# Shaping a minibinder for a DUF2384 protein

The target is a DUF2384 domain-containing protein from Sandaracinobacteroides saxicola, possibly just one domain of it. The binding site spans several helices and their adjoining loops.

Target sequence: MLSSTLSNSVANSSQVVLSAARLADMLKIGMVELASLAGVSRATLSRKPTTPSADRALSPIARVLAMAADMSGSPERAALWFKHQPLPGWAGKTARDLIAEGRAQDVMDYLEAVRAGVHA

Starting minibinder, 68 residues: SEKGQARFIVEMLKQASIWLETEGTEEAKSYAKEVIEAVKEKLEKNPSSDFNEVKKALKELEKALEKQ

Folding the sequences together gives this model.
């Protein structure tokens, strides 16, 4: 579920929060880069209505950003972290890099480990 | 929760410090400056004691940046 910190980019139902345009805007990247990150063509991301394959491709990106925004308290901090911060144990790779390599689950596992490491 | 947010922000600050310490590149310095500013803004708006560890980690990142 997307955090309330993402809602000012979306005025509609929660099912449309995950649009390609809104994700690109939140990350402050172009649609070409978002398509490359998702492993689909730019044309696929531009189709209206969105296709199930486009939605599946964008879902890991949206989920990672939603988790990071909730955990950091800010979509701006989440975007900064996503694009630029190297993850420990990944040879300098960022969340963006790992997702581009098809390793979004590894990013989500890292976020869960950070969340779980403080269970008291 | 505020404790959960504090943990993530501390991790973010610590990893930024490690990046500076190991590489010291202009990219690492630029990132550190942006993280410092964003975290200071968060602390200004959220004066909870749950963020005491954030304040410590922020000081350590600032020190690491000054040494560069």
């Amino acid at each position: 579920m997307l955090s309330s910190t993402l809602s000012n980019s979306v005025a509609n139902s929660s099912q449309v929060v995950l649009s390609a345009a809104r994700l690109a805007d939140m990350l402050k990247i172009g649609m070409v880069e978002l398509a490359s990150l998702a492993g689909v063509s730019r044309a696929t991301l531009s189709r209206k209505p969105t296709t199930p394959s486009a939605d599946r491709a964008l879902s890991p990106i949206a989920r990672v950003l939603a988790m990071a925004a909730d955990m950091s308290g800010s979509p701006e901090r989440a975007a900064l972290w996503f694009k630029h911060q190297p993850l420990p144990g990944w040879a300098g790779k960022t969340a963006r890099d790992l997702i581009a390599e098809g390793r979004a689950q590894d990013v989500m596992d890292y976020l869960e480990a950070v969340r779980a490491g403080v269970h008291a | 929760s505020e404790k959960g947010q504090a943990r993530f922000i501390v991790e973010m600050l610590k990893q930024a410090s490690i990046w500076l310490e190991t590489e010291g590149t202009e990219e690492a310095k630029s990132y550190a400056k942006e993280v410092i500013e964003a975290v200071k803004e968060k602390l200004e708006k959220n004066p909870s004691s749950d963020f005491n560890e954030v304040k410590k980690a922020l000081k350590e990142l600032e020190k690491a940046l000054e040494k560069q």

On the binder's first helix, F8 sits among target residues M71, S72, W81, L111 and V114. Its second helix lies along the target's R77, L80, H84 and Q85.

All structures and outcomes here are a model's in silico predictions, not measurements. Each candidate is made from the best design so far, the incumbent, and compared with it.

## 1. A38Q

A38Q ranks far better and becomes the incumbent. On the binder's second helix, alanine touches target R77, while the longer glutamine also reaches E76. A polar side chain plausibly suits this charged patch. Elsewhere, binder I9 gains contact with R77 as binder K42 loses it, and binder M12 meets target Q85.

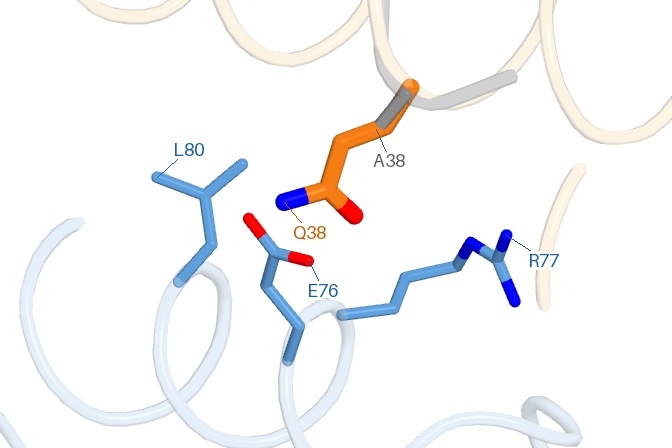
A38Q beside target E76, R77 and L80, with the old side chain gray, the new one orange and target residues blue. Here and below, any dashes link polar atoms that lie close in one sampled model; some don't hold up in repeat predictions, and the text doesn't count them.

## 2. E34M+V35S

With E34M+V35S, predicted affinity falls sharply. Both second-helix positions keep their relationship to target L80, with 34 resting against it and 35 grazing it, but binder Q38 loses target R77. Removing a negative charge or introducing serine, a weak helix former, could matter, though the contacts offer no clear explanation.

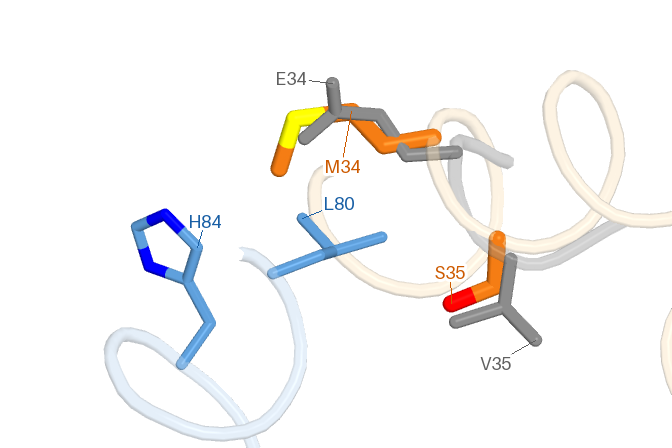
E34M+V35S near target L80 and H84.

## 3. Q15L+W19M

Q15L+W19M underperforms badly in silico. In the incumbent's first helix, Q15 lies against target Q85 and P88, and W19 against P86. The candidate docks differently, with L15 on target M26, L65 and A66, and M19 on P75. Trading an amide and a ring for greasy, flexible chains may spoil the match to the original loop.

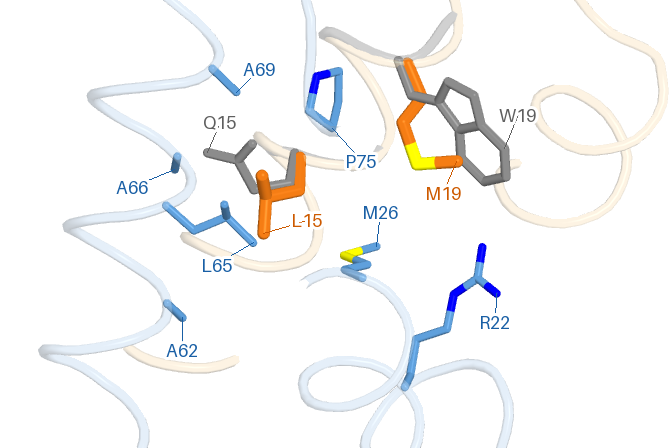
Q15L+W19M near target M26, L65, A66 and P75, with the old binder laid onto the new pose.

## 4. F8Q

F8Q makes the design far less likely to bind, by the model. The phenylalanine nestles against target M71, S72 and W81, and with glutamine there the binder has no reliable placement. A polar amide is probably a poor substitute in this largely hydrophobic pocket.

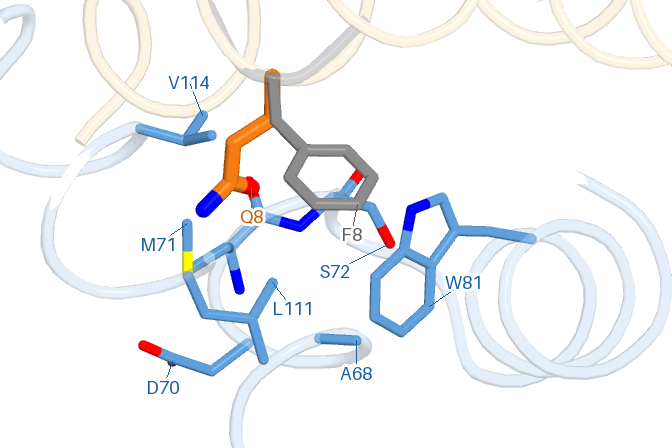
F8Q overlaid on the earlier pose, among target M71, S72, W81, L111 and V114.

## 5. F8Y+Q38H

F8Y+Q38H ranks far worse. Binder F8 contacts the target's W81 pocket and binder Q38 its E76 and R77, but where their replacements sit is uncertain. Burying tyrosine's hydroxyl could be costly, although the histidine may equally be responsible.

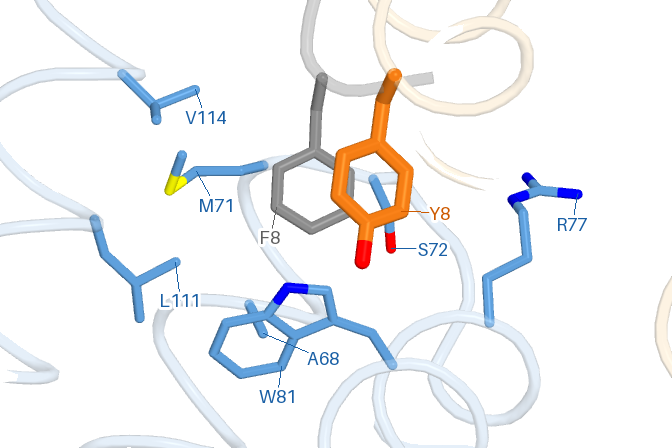
F8Y among target M71, S72, W81 and L111.

## 6. Y31L

Y31L is expected to hurt greatly. This second-helix tyrosine lies against target L80, H84 and Q85 and hydrogen-bonds to Q85. With leucine, the model finds no convincing arrangement. Hydrophobicity alone seems insufficient here, suggesting a need for the ring, its hydroxyl or both.

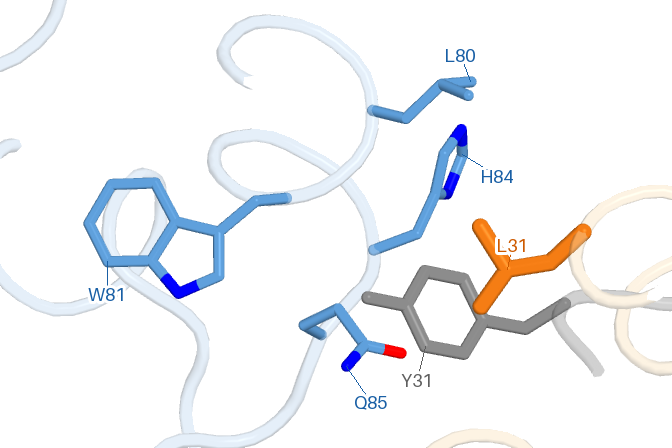
Y31L beside target L80, W81, H84 and Q85.

## 7. R7Q+F8V

Predicted affinity drops steeply with R7Q+F8V. The edits remove an arginine that hydrogen-bonds to the backbone of target R115, along with the ring beside target M71 and W81. No dependable pose remains. Valine may be too small for the pocket, but its effect cannot be separated from that of R7Q.

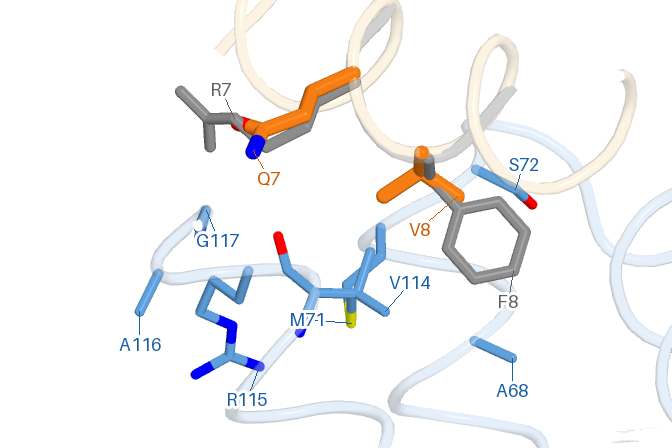
R7Q+F8V overlaid on the earlier pose, near target M71, S72, V114 and R115.

## 8. W19Y+K42F

W19Y+K42F outperforms the incumbent in silico, and both edits carry forward. Tyrosine keeps a ring against target P86. On the second helix, F42 rests on target R77, which lysine only brushed, and binder Q38 gains a hydrogen bond to that arginine. Replacing a like charge with an aromatic face may suit R77, though neither edit is tested alone.

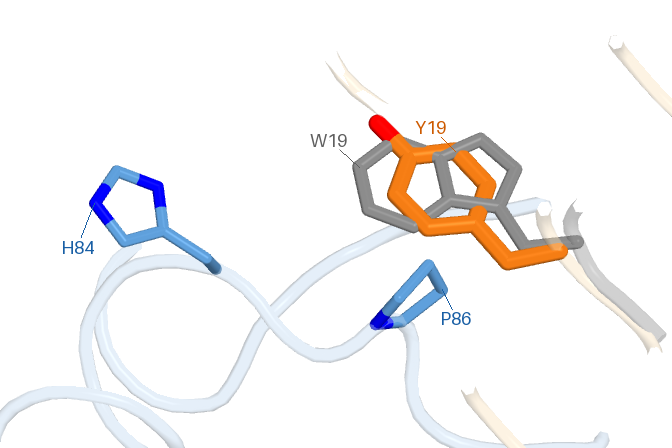
W19Y beside target H84 and P86.

## 9. Q5F+F42I

Q5F+F42I is far less likely to bind, by the model. In the incumbent, Q5 meets target S72 and G73, and F42 meets R77; the candidate cannot be placed with confidence. Position 5 may need a polar group, or isoleucine may lack the flat face that suits arginine.

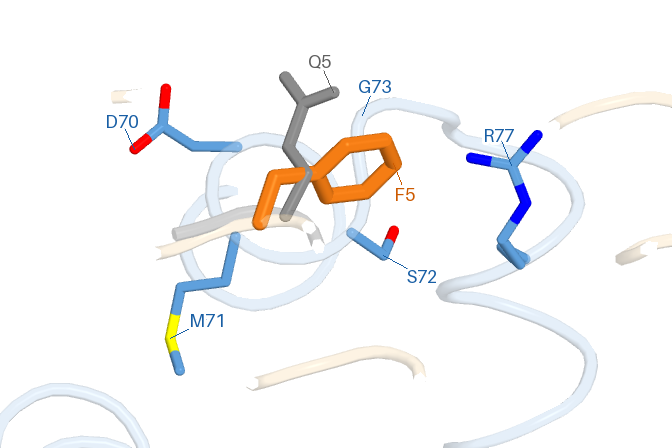
Q5F overlaid on the earlier pose, near target D70, M71, S72 and G73.

## 10. E11A+F42I

E11A+F42I also ranks far worse. Binder E11, on the first helix, hydrogen-bonds to target Y110 and touches V114. Alanine cannot make that bond, and the candidate's docking is uncertain. Because F42I appears again, losing the ring at target R77 could explain both this result and the previous one.

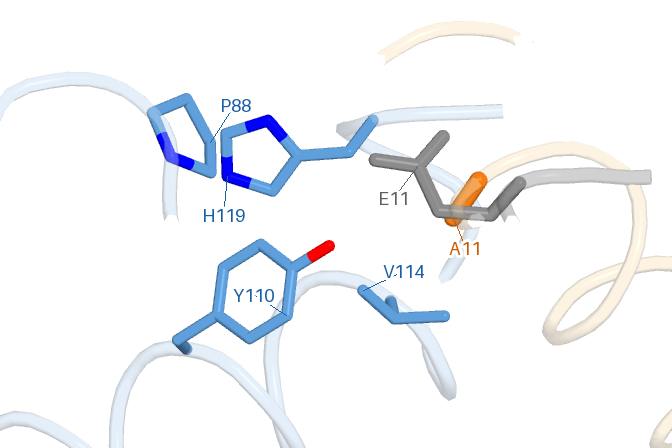
E11A near target P88, Y110, V114 and H119.

## 11. Q5H+M12W

Predicted affinity rises with Q5H+M12W, making this the new incumbent. Histidine keeps target S72 and G73, adds M71 and hydrogen-bonds to the backbone of D70. Where methionine touched target R77 and W81, tryptophan also covers L80 and Q85.

Binder Q15 trades packing on target Q85 for a backbone hydrogen bond, while target R77 loses its contact with binder I9 and a hydrogen bond from binder Q38. The new polar anchor, the broader ring or both apparently outweigh those losses.

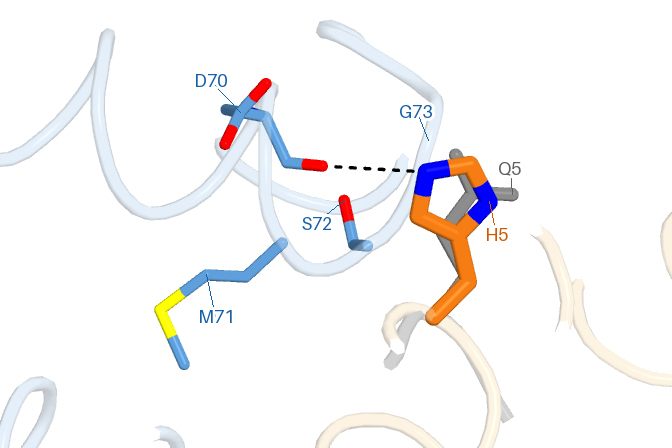
Q5H beside target D70, M71, S72 and G73.

## 12. E11P+Y19G

E11P+Y19G underperforms by a wide margin in silico. It strips away the side chains that meet target Y110 and P86, leaving no trustworthy pose. Proline and glycine both tend to destabilize helices, so the binder's first helix may itself suffer.

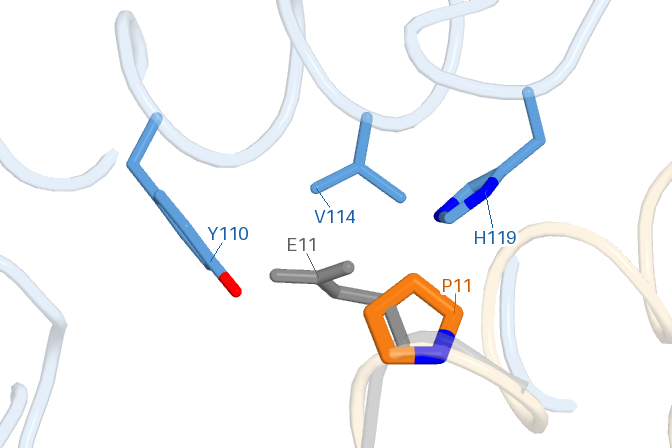
E11P overlaid on the earlier pose, near target Y110, V114 and H119.

## 13. E44A+E53K

E44A+E53K ranks about the same, and the incumbent stays. These positions, on the binder's second and third helices, have no consistent target contact before or after, which probably explains the tolerance. Small contact shifts around binder H5, R7 and E11 bring no evident net benefit.

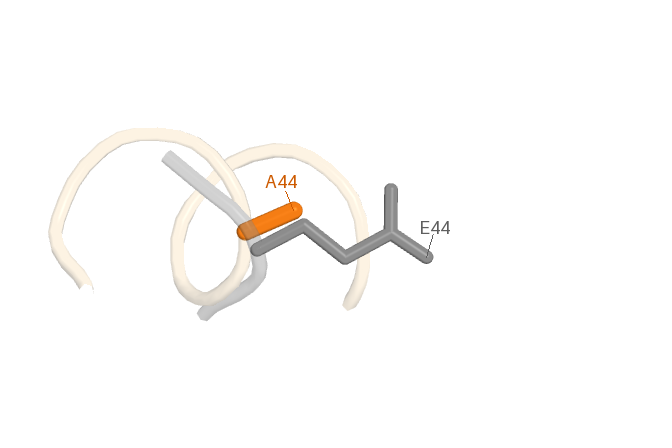
E44A, with no target residue close enough to draw.

## 14. H5L

H5L is expected to hurt. Leucine retains only target S72, giving up M71, G73 and the bond to the D70 backbone. Binder Q15 and Q38 also lose backbone hydrogen bonds, although binder W12 gains a hydrogen bond to target Q85. This single edit suggests that histidine's polar ring supplies something hydrophobic bulk does not.

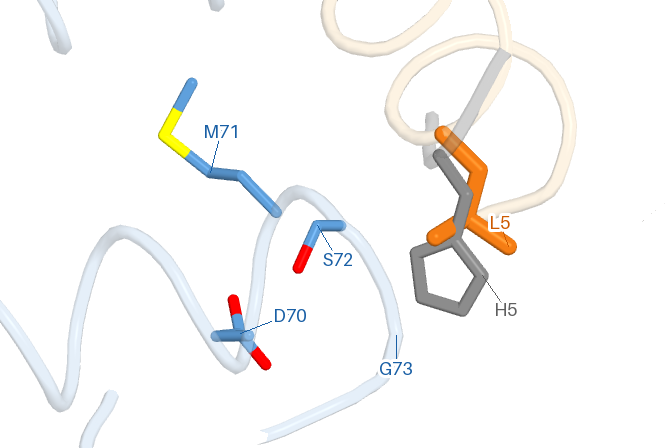
H5L beside target D70, M71, S72 and G73.

## 15. H5Y+A16Q

For H5Y+A16Q, predicted affinity falls a long way. The pose shifts, taking position 5 from target D70 to R63, A66 and M67, with a hydrogen bond to R63. Binder position 16 goes from skimming target Q85 to skimming D55. Either larger side chain might fit poorly in the original arrangement.

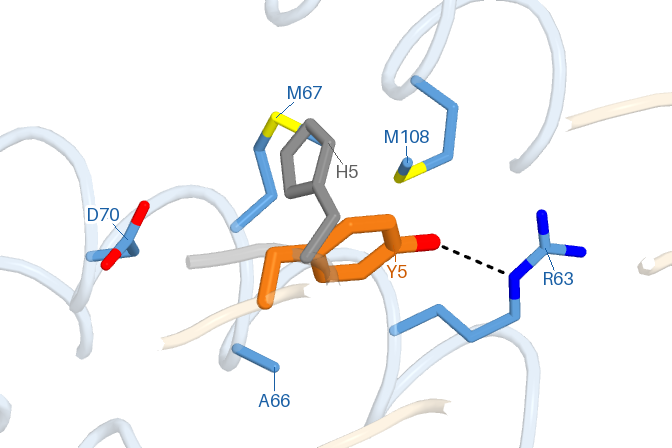
H5Y near target R63, A66 and M67, with the old binder laid onto the new pose.

## 16. F8P

F8P ranks far below the incumbent. The ring that contacts target M71, S72, W81 and L111 is gone, and the model cannot settle on a pose. Proline probably both underfills the pocket and distorts the binder's helix.

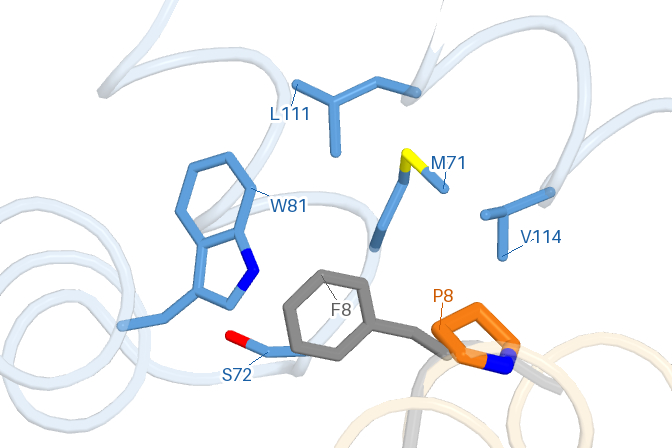
F8P overlaid on the earlier pose, among target M71, S72, W81 and L111.

## 17. G4S+A6E

G4S+A6E leaves predicted affinity essentially unchanged and is not kept. Early in the binder's first helix, glycine grazes target M71 and serine grazes M71 and R115, while position 6 makes no lasting contact either way. Both seem peripheral to the interface.

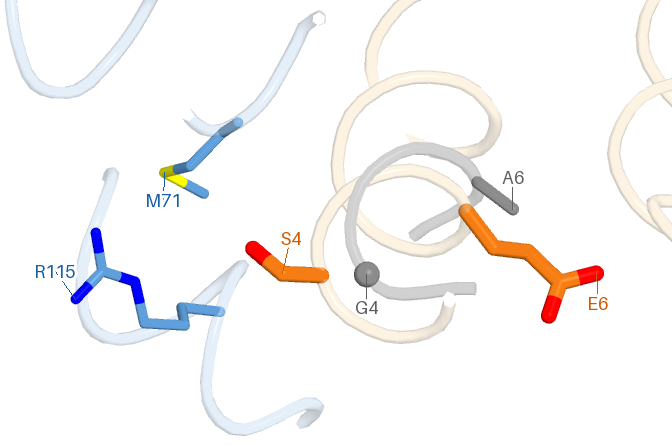
G4S+A6E with target M71 and R115.

## What the predictions favor

The best design is candidate 11, which carries Q5H+M12W+W19Y+A38Q+K42F. It ranks far better than the start and has a confidently predicted interface.

Final sequence: SEKGHARFIVEWLKQASIYLETEGTEEAKSYAKEVIEQVKEFLEKNPSSDFNEVKKALKELEKALEKQ

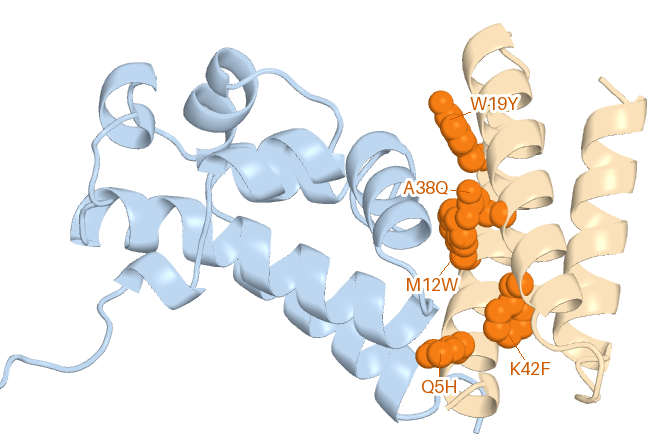
The final complex, with the target pale blue, the binder pale orange and side chains that differ from the start as orange spheres.

Single edits give the clearest guidance. The predictions favor phenylalanine at binder position 8 for the target's M71/W81/L111 pocket, and tyrosine at 31 for packing and hydrogen bonding at target Q85. They also favor histidine at 5, reaching the target's D70 backbone, and glutamine over alanine at 38, beside target R77.

Paired edits lend more tentative support to binder W12 across the target's L80/W81 surface, E11 at target Y110, and Q15 and an aromatic residue at 19 along the target's proline-bearing loop. Binder F42 also seems worth keeping, although it is not among the final design's main contacts.

The model's results argue against replacing binder F8 or Y31, swapping polar interface side chains for purely greasy ones, and putting proline or glycine at the first helix's contact positions. The changes tried at peripheral positions 4, 6, 44 and 53 make little predicted difference.